# Tuning a minibinder against a DUF86 domain-containing protein

The starting design was a 94-residue minibinder that laid its third and fourth helices, and the loop between them, against a mostly helical surface of a DUF86 domain-containing protein from a Flavobacteriales bacterium. All structures and binding outcomes here were computed, not measured.

Target: MERLEGFYADILRAIELIEDFLAQGHIDSFEAYTKHAMVRSAVERQLGIIGEAVNQIRKLDPAHPIPEADRIVQFRNRLIHSYDTIDDTFVWPIIQKHLHVLKATIRRALGQ

Starting design: MNEKELEEMKEIVKEVLKEAGESDESVEYFLKVVSKLYEEAEKSEELSDMLIMLSLILEIFKDIKNEEIKKKYARNVAKFIKYIDKELEEAEKQ

Predicted structure:
């Protein structure tokens, strides 16, 4: 239980860092996101941390899936894998659609 | 996704592809790819995820105000549909 809670906390912290990076960069649109390579790199790092934590939670608690986390992680992985198709700016719509739902889900899991 | 949502998606795809500078013939082909993805999406999580990804990518297009960025985005969407077409062909060979 304490180890599982730690992975949920890791996800929440990563989400909050993504929110902070976007706020500090004044990034409130796709156009702004495309122009800020440093922020995109920082967001990508946090998505990697989320993906690892989601994998660990799945191993420890397979009966309670986190579909919003799975969606973000799988979309990121497809973008990375597709050399010919898409730059990393396409992660923006996924974040805008799913990040707040994921945050709410993680906070519920932590009793917050 | 239902058929009403598919038709709405296809209207946005037409708009995007015209912004990207695609010919009428190319637009028709890409619309067939989108329709096929919709039909095949229940067959695998991979195809279902691609349909969802396409939907999210298309939602952003309407909010882009800078024309140069909008055109570049539209061209990248066209590339993503070409990727989808390739993935559909690979799925059929299995």
């Amino acid at each position: 239980m304490e180890r599982l809670e730690g992975f949920y906390a890791d996800i929440l912290r990563a989400i909050e860092l993504i929110e902070d990076f976007l706020a500090q960069g004044h990034i409130d649109s796709f156009e702004a996101y495309t122009k800020h390579a440093m922020v995109r790199s920082a967001v990508e790092r946090q998505l990697g941390i989320i993906g690892e934590a989601v994998n660990q939670i799945r191993k420890l608690d397979p009966a309670h899936p986190i579909p919003e986390a799975d969606r973000i992680v799988q979309f990121r992985n497809r973008l990375i894998h597709s050399y010919d198709t898409i730059d990393d700016t396409f992660v923006w719509p996924i974040i805008q659609k799913h990040l707040h739902v994921l945050k709410a889900t993680i906070r519920r899991a932590l009793g917050q | 996704m239902n058929e009403k949502e598919l038709e709405e998606m296809k209207e946005i795809v037409k708009e995007v592809l015209k912004e990207a500078g695609e010919s009428d013939e190319s637009v028709e082909y890409f619309l067939k790819v989108v329709s096929k993805l919709y039909e095949e999406a229940e067959k695998s999580e991979e195809l279902s995820d691609m349909l969802i990804m396409l939907s999210l990518i298309l939602e952003i297009f309407k909010d882009i105000k800078n024309e140069e960025i909008k055109k570049k985005y539209a061209r990248n969407v066209a590339k993503f549909i070409k990727y989808i077409d390739k993935e559909l062909e690979e799925a059929e060979k299995q």

On binder helix 3, Glu46 and Asp49 formed salt bridges with target Arg78 and Arg71, while Met53, Leu56, Ile57 and Ile60 covered a largely hydrophobic patch including target Phe30, Phe75, Phe90 and Pro93. The loop backbone at Lys65 and Asn66 hydrogen-bonded to target Glu31. From helix 4, Tyr73 and Asn76 leaned on target Phe90. Each mutant was built on the best design so far, called the baseline.

## The faces of helices 3 and 4

Leu56Gln left predicted affinity about as it was and was not kept. Leucine had rested against target Ile94 and Lys97, whereas glutamine stayed on Lys97 and hydrogen-bonded to target His98 in a shifted pose. The polar contact may have offset the lost hydrophobic packing.

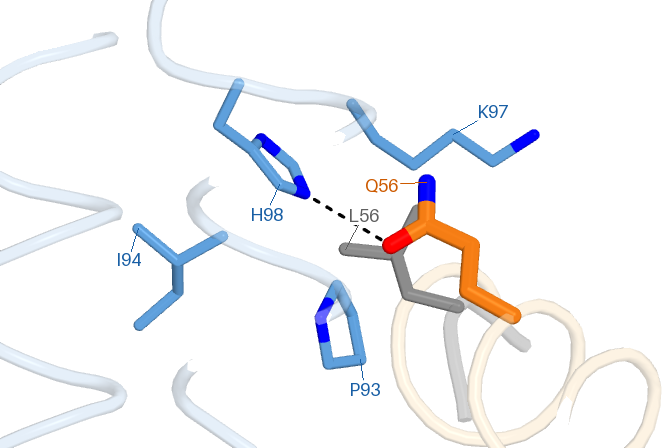
Leu56Gln, with the old side chain in gray, the new one in orange, and target Pro93, Ile94, Lys97 and His98 in blue. The close-ups each come from a single predicted structure, whose polar contacts are dashed; the discussion ignores those that don't recur across predictions.

When it came to Glu67Pro + Lys72Arg + Asn76Ser, predicted binding got worse. Position 76 traded packing on target Phe90 for hydrogen bonds to target Asp87 and Thr89, and the pose moved. Neither Pro67 nor Arg72 held a steady contact. Proline can disturb a helix, but no single mutation could be blamed.

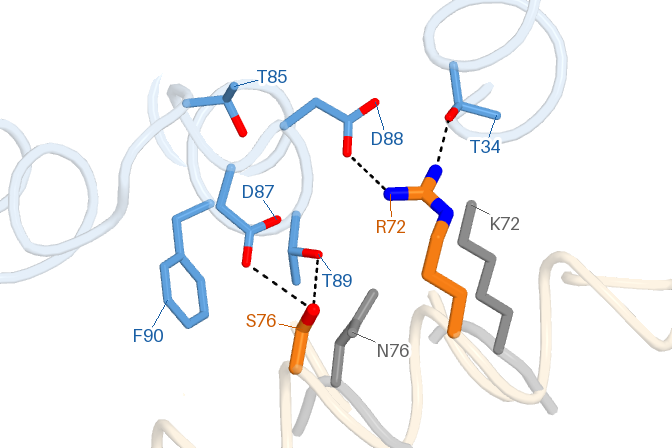
Asn76Ser and Lys72Arg near target Thr34, Asp87, Asp88, Thr89 and Phe90.

In terms of modelled binding, Ile60Val + Asn76Trp was a step backward from the baseline. Val60 retained target Phe30 and Pro93 and added Trp92, while tryptophan extended position 76 from target Phe90 to Ile86, Asp87 and Thr89 as well. These broader contacts did not explain the decline.

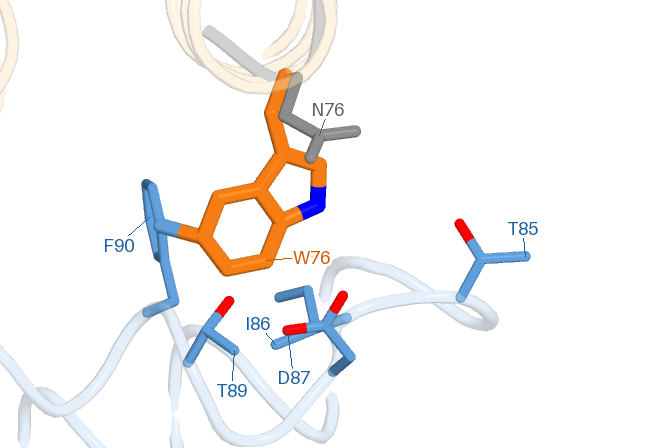
Asn76Trp beside target Ile86, Asp87, Thr89 and Phe90.

## The connecting loop

Where Glu45Leu + Lys65Glu was made, computed affinity slipped. Position 45, previously out of contact, only grazed target Arg71, and position 65 lost its backbone hydrogen bond to target Glu31. Replacing a positive side chain with a negative one near that glutamate may have pushed the loop away.

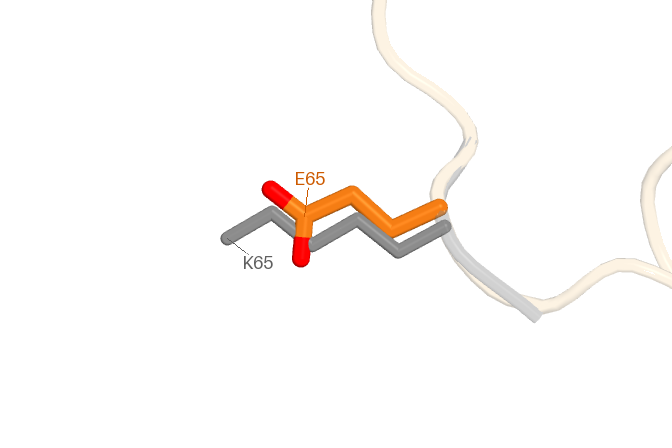
Lys65Glu, with the old binder laid onto the new pose and no target residue near enough to draw.

Ile60Ala + Lys65Ile weakened predicted affinity, and the binder could not be placed reliably. Ile60 had sat against target Phe30 and Pro93, and the Lys65 backbone had held target Glu31. Alanine may have been too small for that patch, or branched isoleucine awkward in the loop.

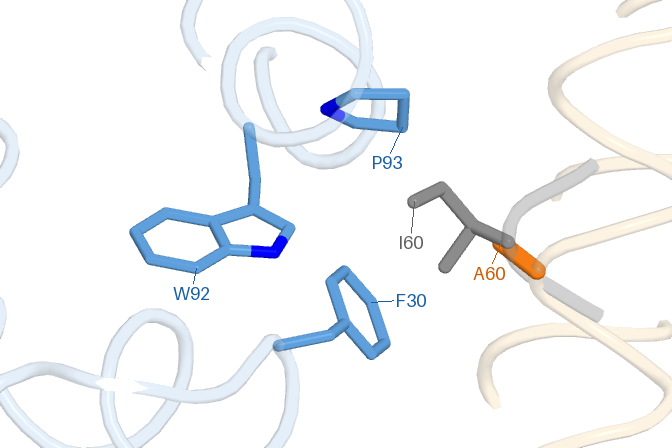
Ile60Ala with target Phe30, Trp92 and Pro93.

As for Lys65Pro + Asn66Trp, modelled binding got worse, again without a trustworthy pose. Both original residues had bonded to target Glu31 through their backbones. Proline has no amide hydrogen to donate and restricts loop geometry, a plausible cause, although the bulky tryptophan could also have contributed.

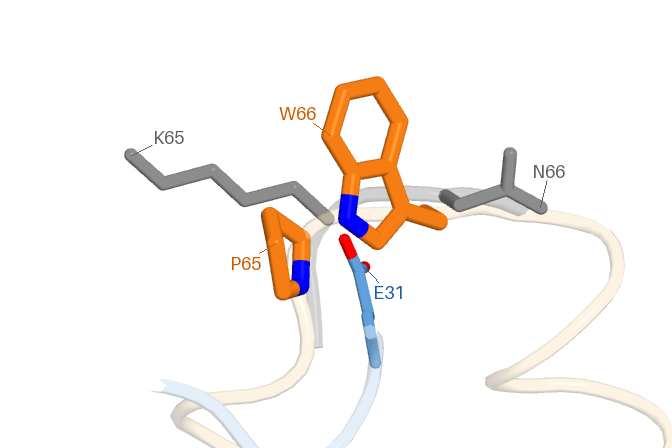
Asn66Trp and Lys65Pro near target Glu31, with the mutant laid onto the baseline pose.

## The charged rim and hydrophobic centre

For predicted binding, Asp49Arg + Lys79Leu was a step down from the baseline. Position 49 gave up its salt bridge with target Arg71 and lay against target Gln74, while position 79 went from brushing target Thr85 to packing against it. Reversing a charge beside the target's arginines seemed the likelier cost, though it was not tested alone.

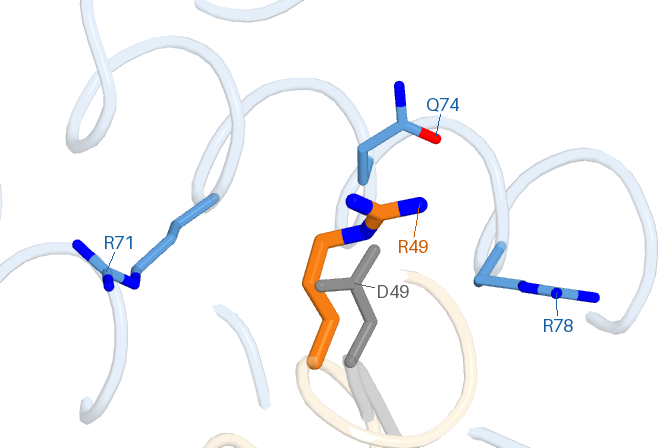
Asp49Arg among target Arg71, Gln74 and Arg78.

With Ile57Pro + Glu59Asp + Tyr73Gln in place, expected affinity was roughly preserved, and the baseline stood. Pro57 kept target Phe90 and added Thr89, while Gln73 kept target Phe30 and exchanged Phe90 for Thr89. Position 59, previously unengaged, formed a salt bridge with target Lys97, which perhaps compensated for a proline within the helix.

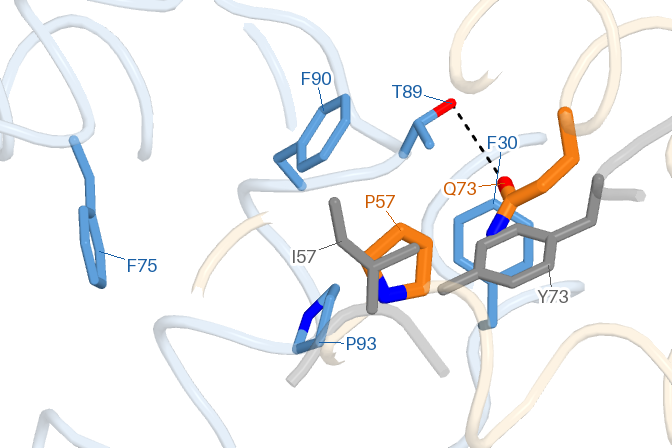
Ile57Pro and Tyr73Gln with target Phe30, Phe75, Thr89, Phe90 and Pro93.

Ile57Ala + Glu87Lys lowered computed affinity and left the pose uncertain. Ile57 had touched target Phe90, whereas binder Glu87 had no steady partner on the target. Without new contacts to inspect, lost packing could not be separated from an indirect effect of the charge reversal.

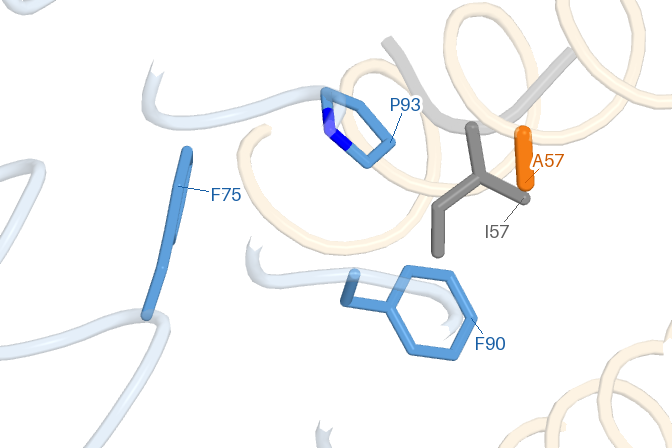
Ile57Ala with target Phe75, Phe90 and Pro93.

When it came to Asn66Leu + Tyr73Ala + Tyr83Met, predicted binding fell, and no dependable pose emerged. In the baseline, Asn66 had bonded to target Glu31, Tyr73 had covered target Phe30 and Phe90, and binder Tyr83 had skimmed target Ser82. Disturbing any of these sites could have been responsible.

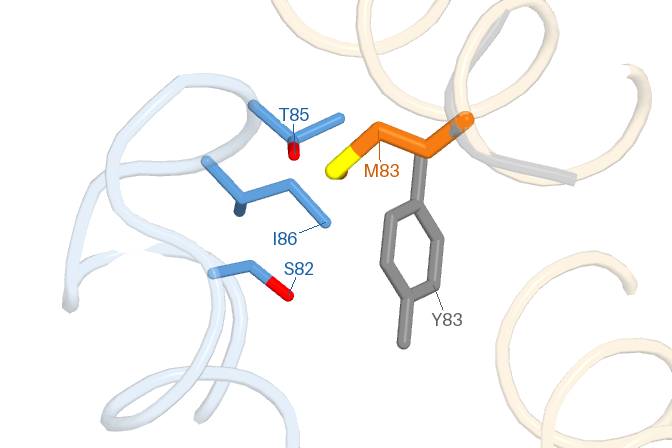
Tyr83Met near target Ser82, Thr85 and Ile86, with the mutant laid onto the baseline pose.

In terms of modelled binding, Met9Leu + Ile60Val + Asn66Asp was neither a gain nor a loss, and it was not carried forward. Position 9 stayed out of contact. Val60 held target Phe30 while swapping Pro93 for Trp92, and Asp66 preserved the backbone bond to target Glu31. These conservative replacements apparently did much the same jobs as the originals.

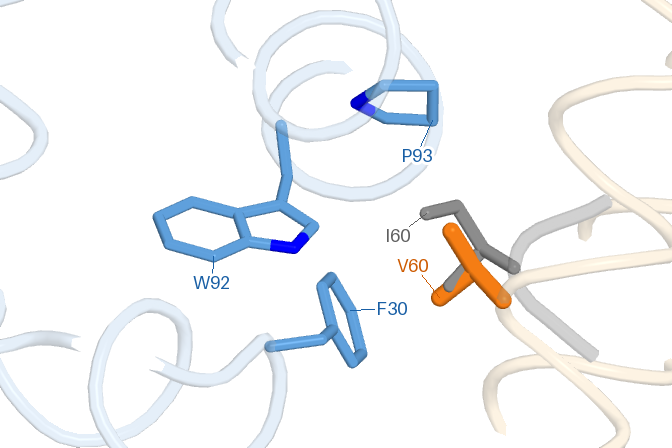
Ile60Val beside target Phe30, Trp92 and Pro93.

Where Phe80Ile was made, predicted affinity dropped. Isoleucine settled against target Ile86 and Phe90, which phenylalanine had only brushed, but binder Tyr73 and Asn76 came off Phe90. Those same losses had occurred in neutral mutants, so the contacts offered no clear explanation.

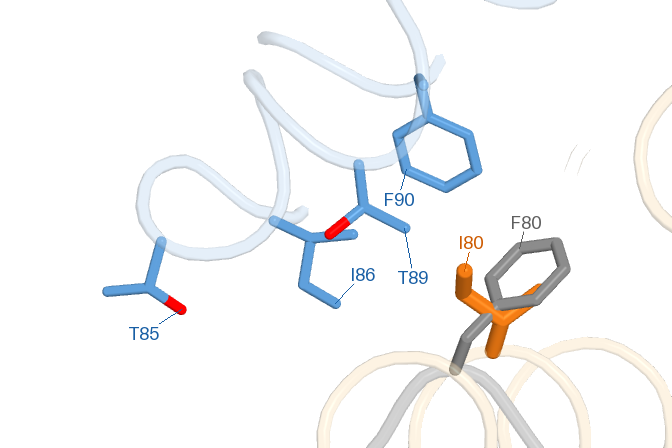
Phe80Ile with target Thr85, Ile86, Thr89 and Phe90.

## Around target Asp87, Phe90 and Arg78

Leu56Gly + Lys72Arg + Tyr73Val improved predicted affinity and became the baseline. Lys72 had scarcely reached target Asp87, but arginine formed salt bridges with target Asp87 and Asp88 and a hydrogen bond to Thr34. Gly56 largely gave up leucine's packing, Val73 touched target Phe30 and Thr89 instead of Phe30 and Phe90, and binder Met53 gained target Phe90 and Pro93.

Arginine's broad guanidinium group suits a cluster of acidic and polar partners, yet Lys72Arg had found no steady contact in the earlier mutant. The smaller residues at 56 and 73 may have let the helices settle where it could reach, though none of these mutations was isolated.

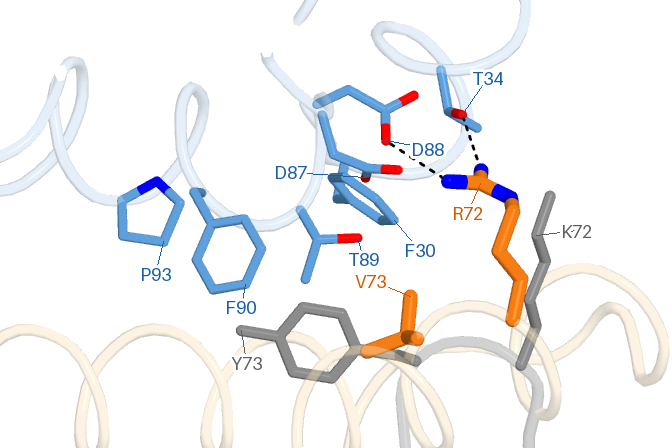
Lys72Arg and Tyr73Val with target Phe30, Thr34, Asp87, Asp88, Thr89 and Phe90.

Now, with Ile57Ala alone, modelled binding got better, and the mutation was kept. Alanine let go of target Thr89 but stayed on Phe90. Nearby, binder Ile52, Met53 and Ile60 gained target Phe75, Leu79 and Thr89 respectively, although Met53 left Pro93 and Ile94. Less bulk probably let helix 3 reseat. The earlier decline with Ile57Ala could therefore have reflected Glu87Lys or the larger neighbours then present.

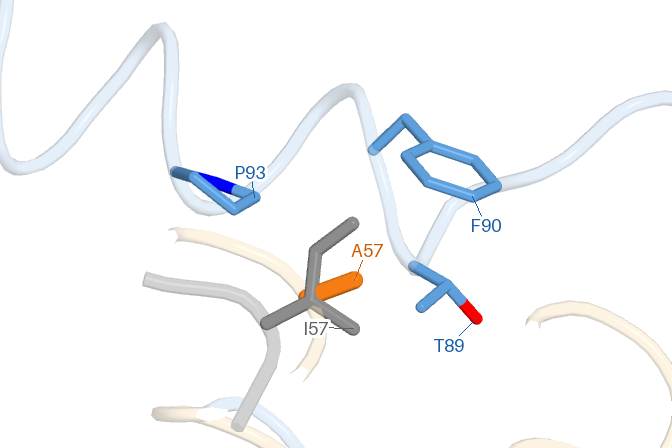
Ile57Ala beside target Thr89, Phe90 and Pro93.

In terms of computed binding, Ile64Val + Asn76Ser was an improvement over the baseline and replaced it. Val64 kept target Phe30 and added Glu31. Ser76 retained asparagine's hydrogen bond to target Asp87 and the backbone bond with target Tyr83, but no longer pressed against Asp87. Binder Met50 gained target Arg78, and binder Phe80 gained target Tyr83. Shorter side chains may again have eased the fit, with the credit unresolved between them.

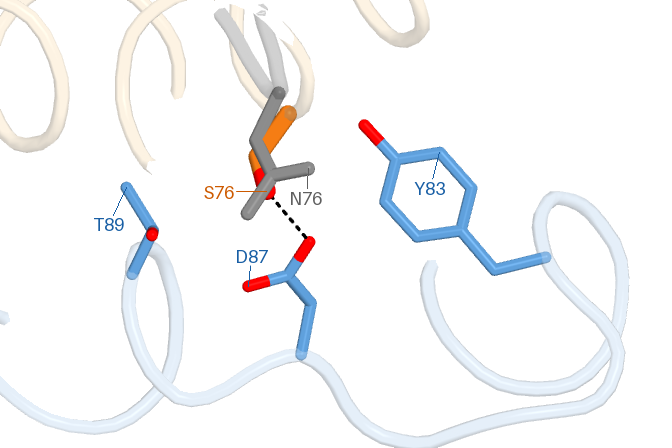
Asn76Ser with target Tyr83, Asp87 and Thr89.

Where Glu46Trp was made, expected affinity slipped, so the baseline stayed. Glu46 by then only grazed target Arg78. Tryptophan lay against that arginine, but binder Met50 lost its own contact with it, and Ser76 lost the backbone bond with target Tyr83. The large ring may have displaced more useful interactions, and it also removed a complementary charge.

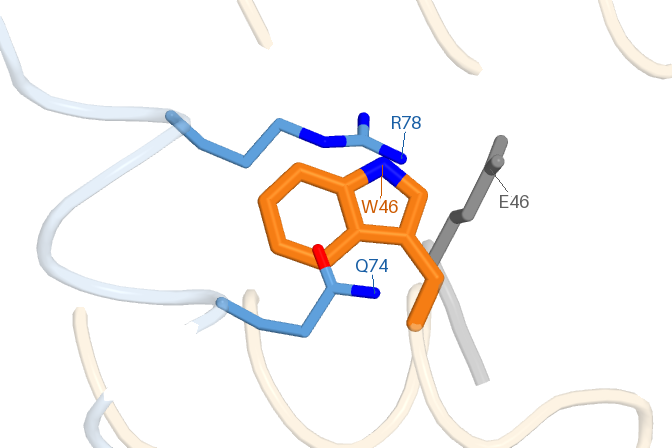
Glu46Trp near target Gln74 and Arg78.

## The whole interface

The best design carried Leu56Gly + Ile57Ala + Ile64Val + Lys72Arg + Tyr73Val + Asn76Ser. Its predicted binding was far better than that of the start, and its interface was modelled with confidence.

Final design: MNEKELEEMKEIVKEVLKEAGESDESVEYFLKVVSKLYEEAEKSEELSDMLIMLSGALEIFKDVKNEEIKKRVARSVAKFIKYIDKELEEAEKQ

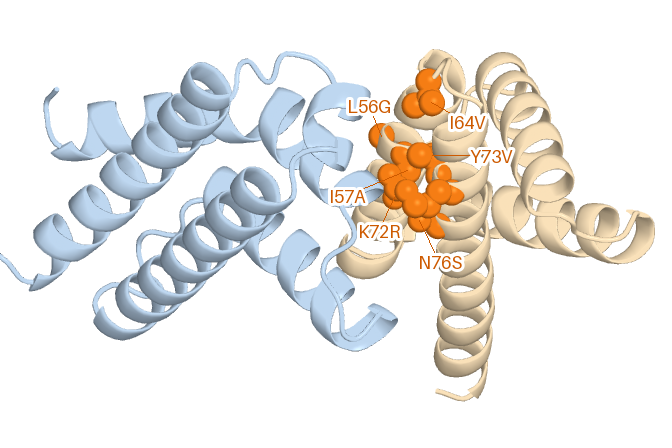
The final complex, with the target in pale blue, the binder in pale orange and side chains that differ from the start as orange spheres.

The predictions favored a hydrophobic centre. Binder Met53 lay across target Phe75, Arg78, Leu79 and Phe90, and binder Ile60 across target Phe30, Thr89, Trp92 and Pro93. Binder Val64, Ile69 and Val73 gathered around target Phe30, while aromatic Phe80 met target Tyr83 and Phe90. Beside these anchors, smaller side chains at binder positions 56, 57, 73 and 76 were favored in combination, although only Ile57Ala was shown to help as a single step.

Around that centre, the predictions favored matched polar partners: binder Arg72 for target Asp88 and Thr34, binder Ser76 for target Asp87, an acid at binder position 59 for target Lys97, and a loop backbone at 65 and 66 free to bond with target Glu31. They disfavored tryptophan at 46 and isoleucine at 80, as well as combinations that replaced Lys65, put arginine at 49 or put tryptophan at 76. On this surface, adding bulk to gain contact tended to fare worse than making room for the anchors already there.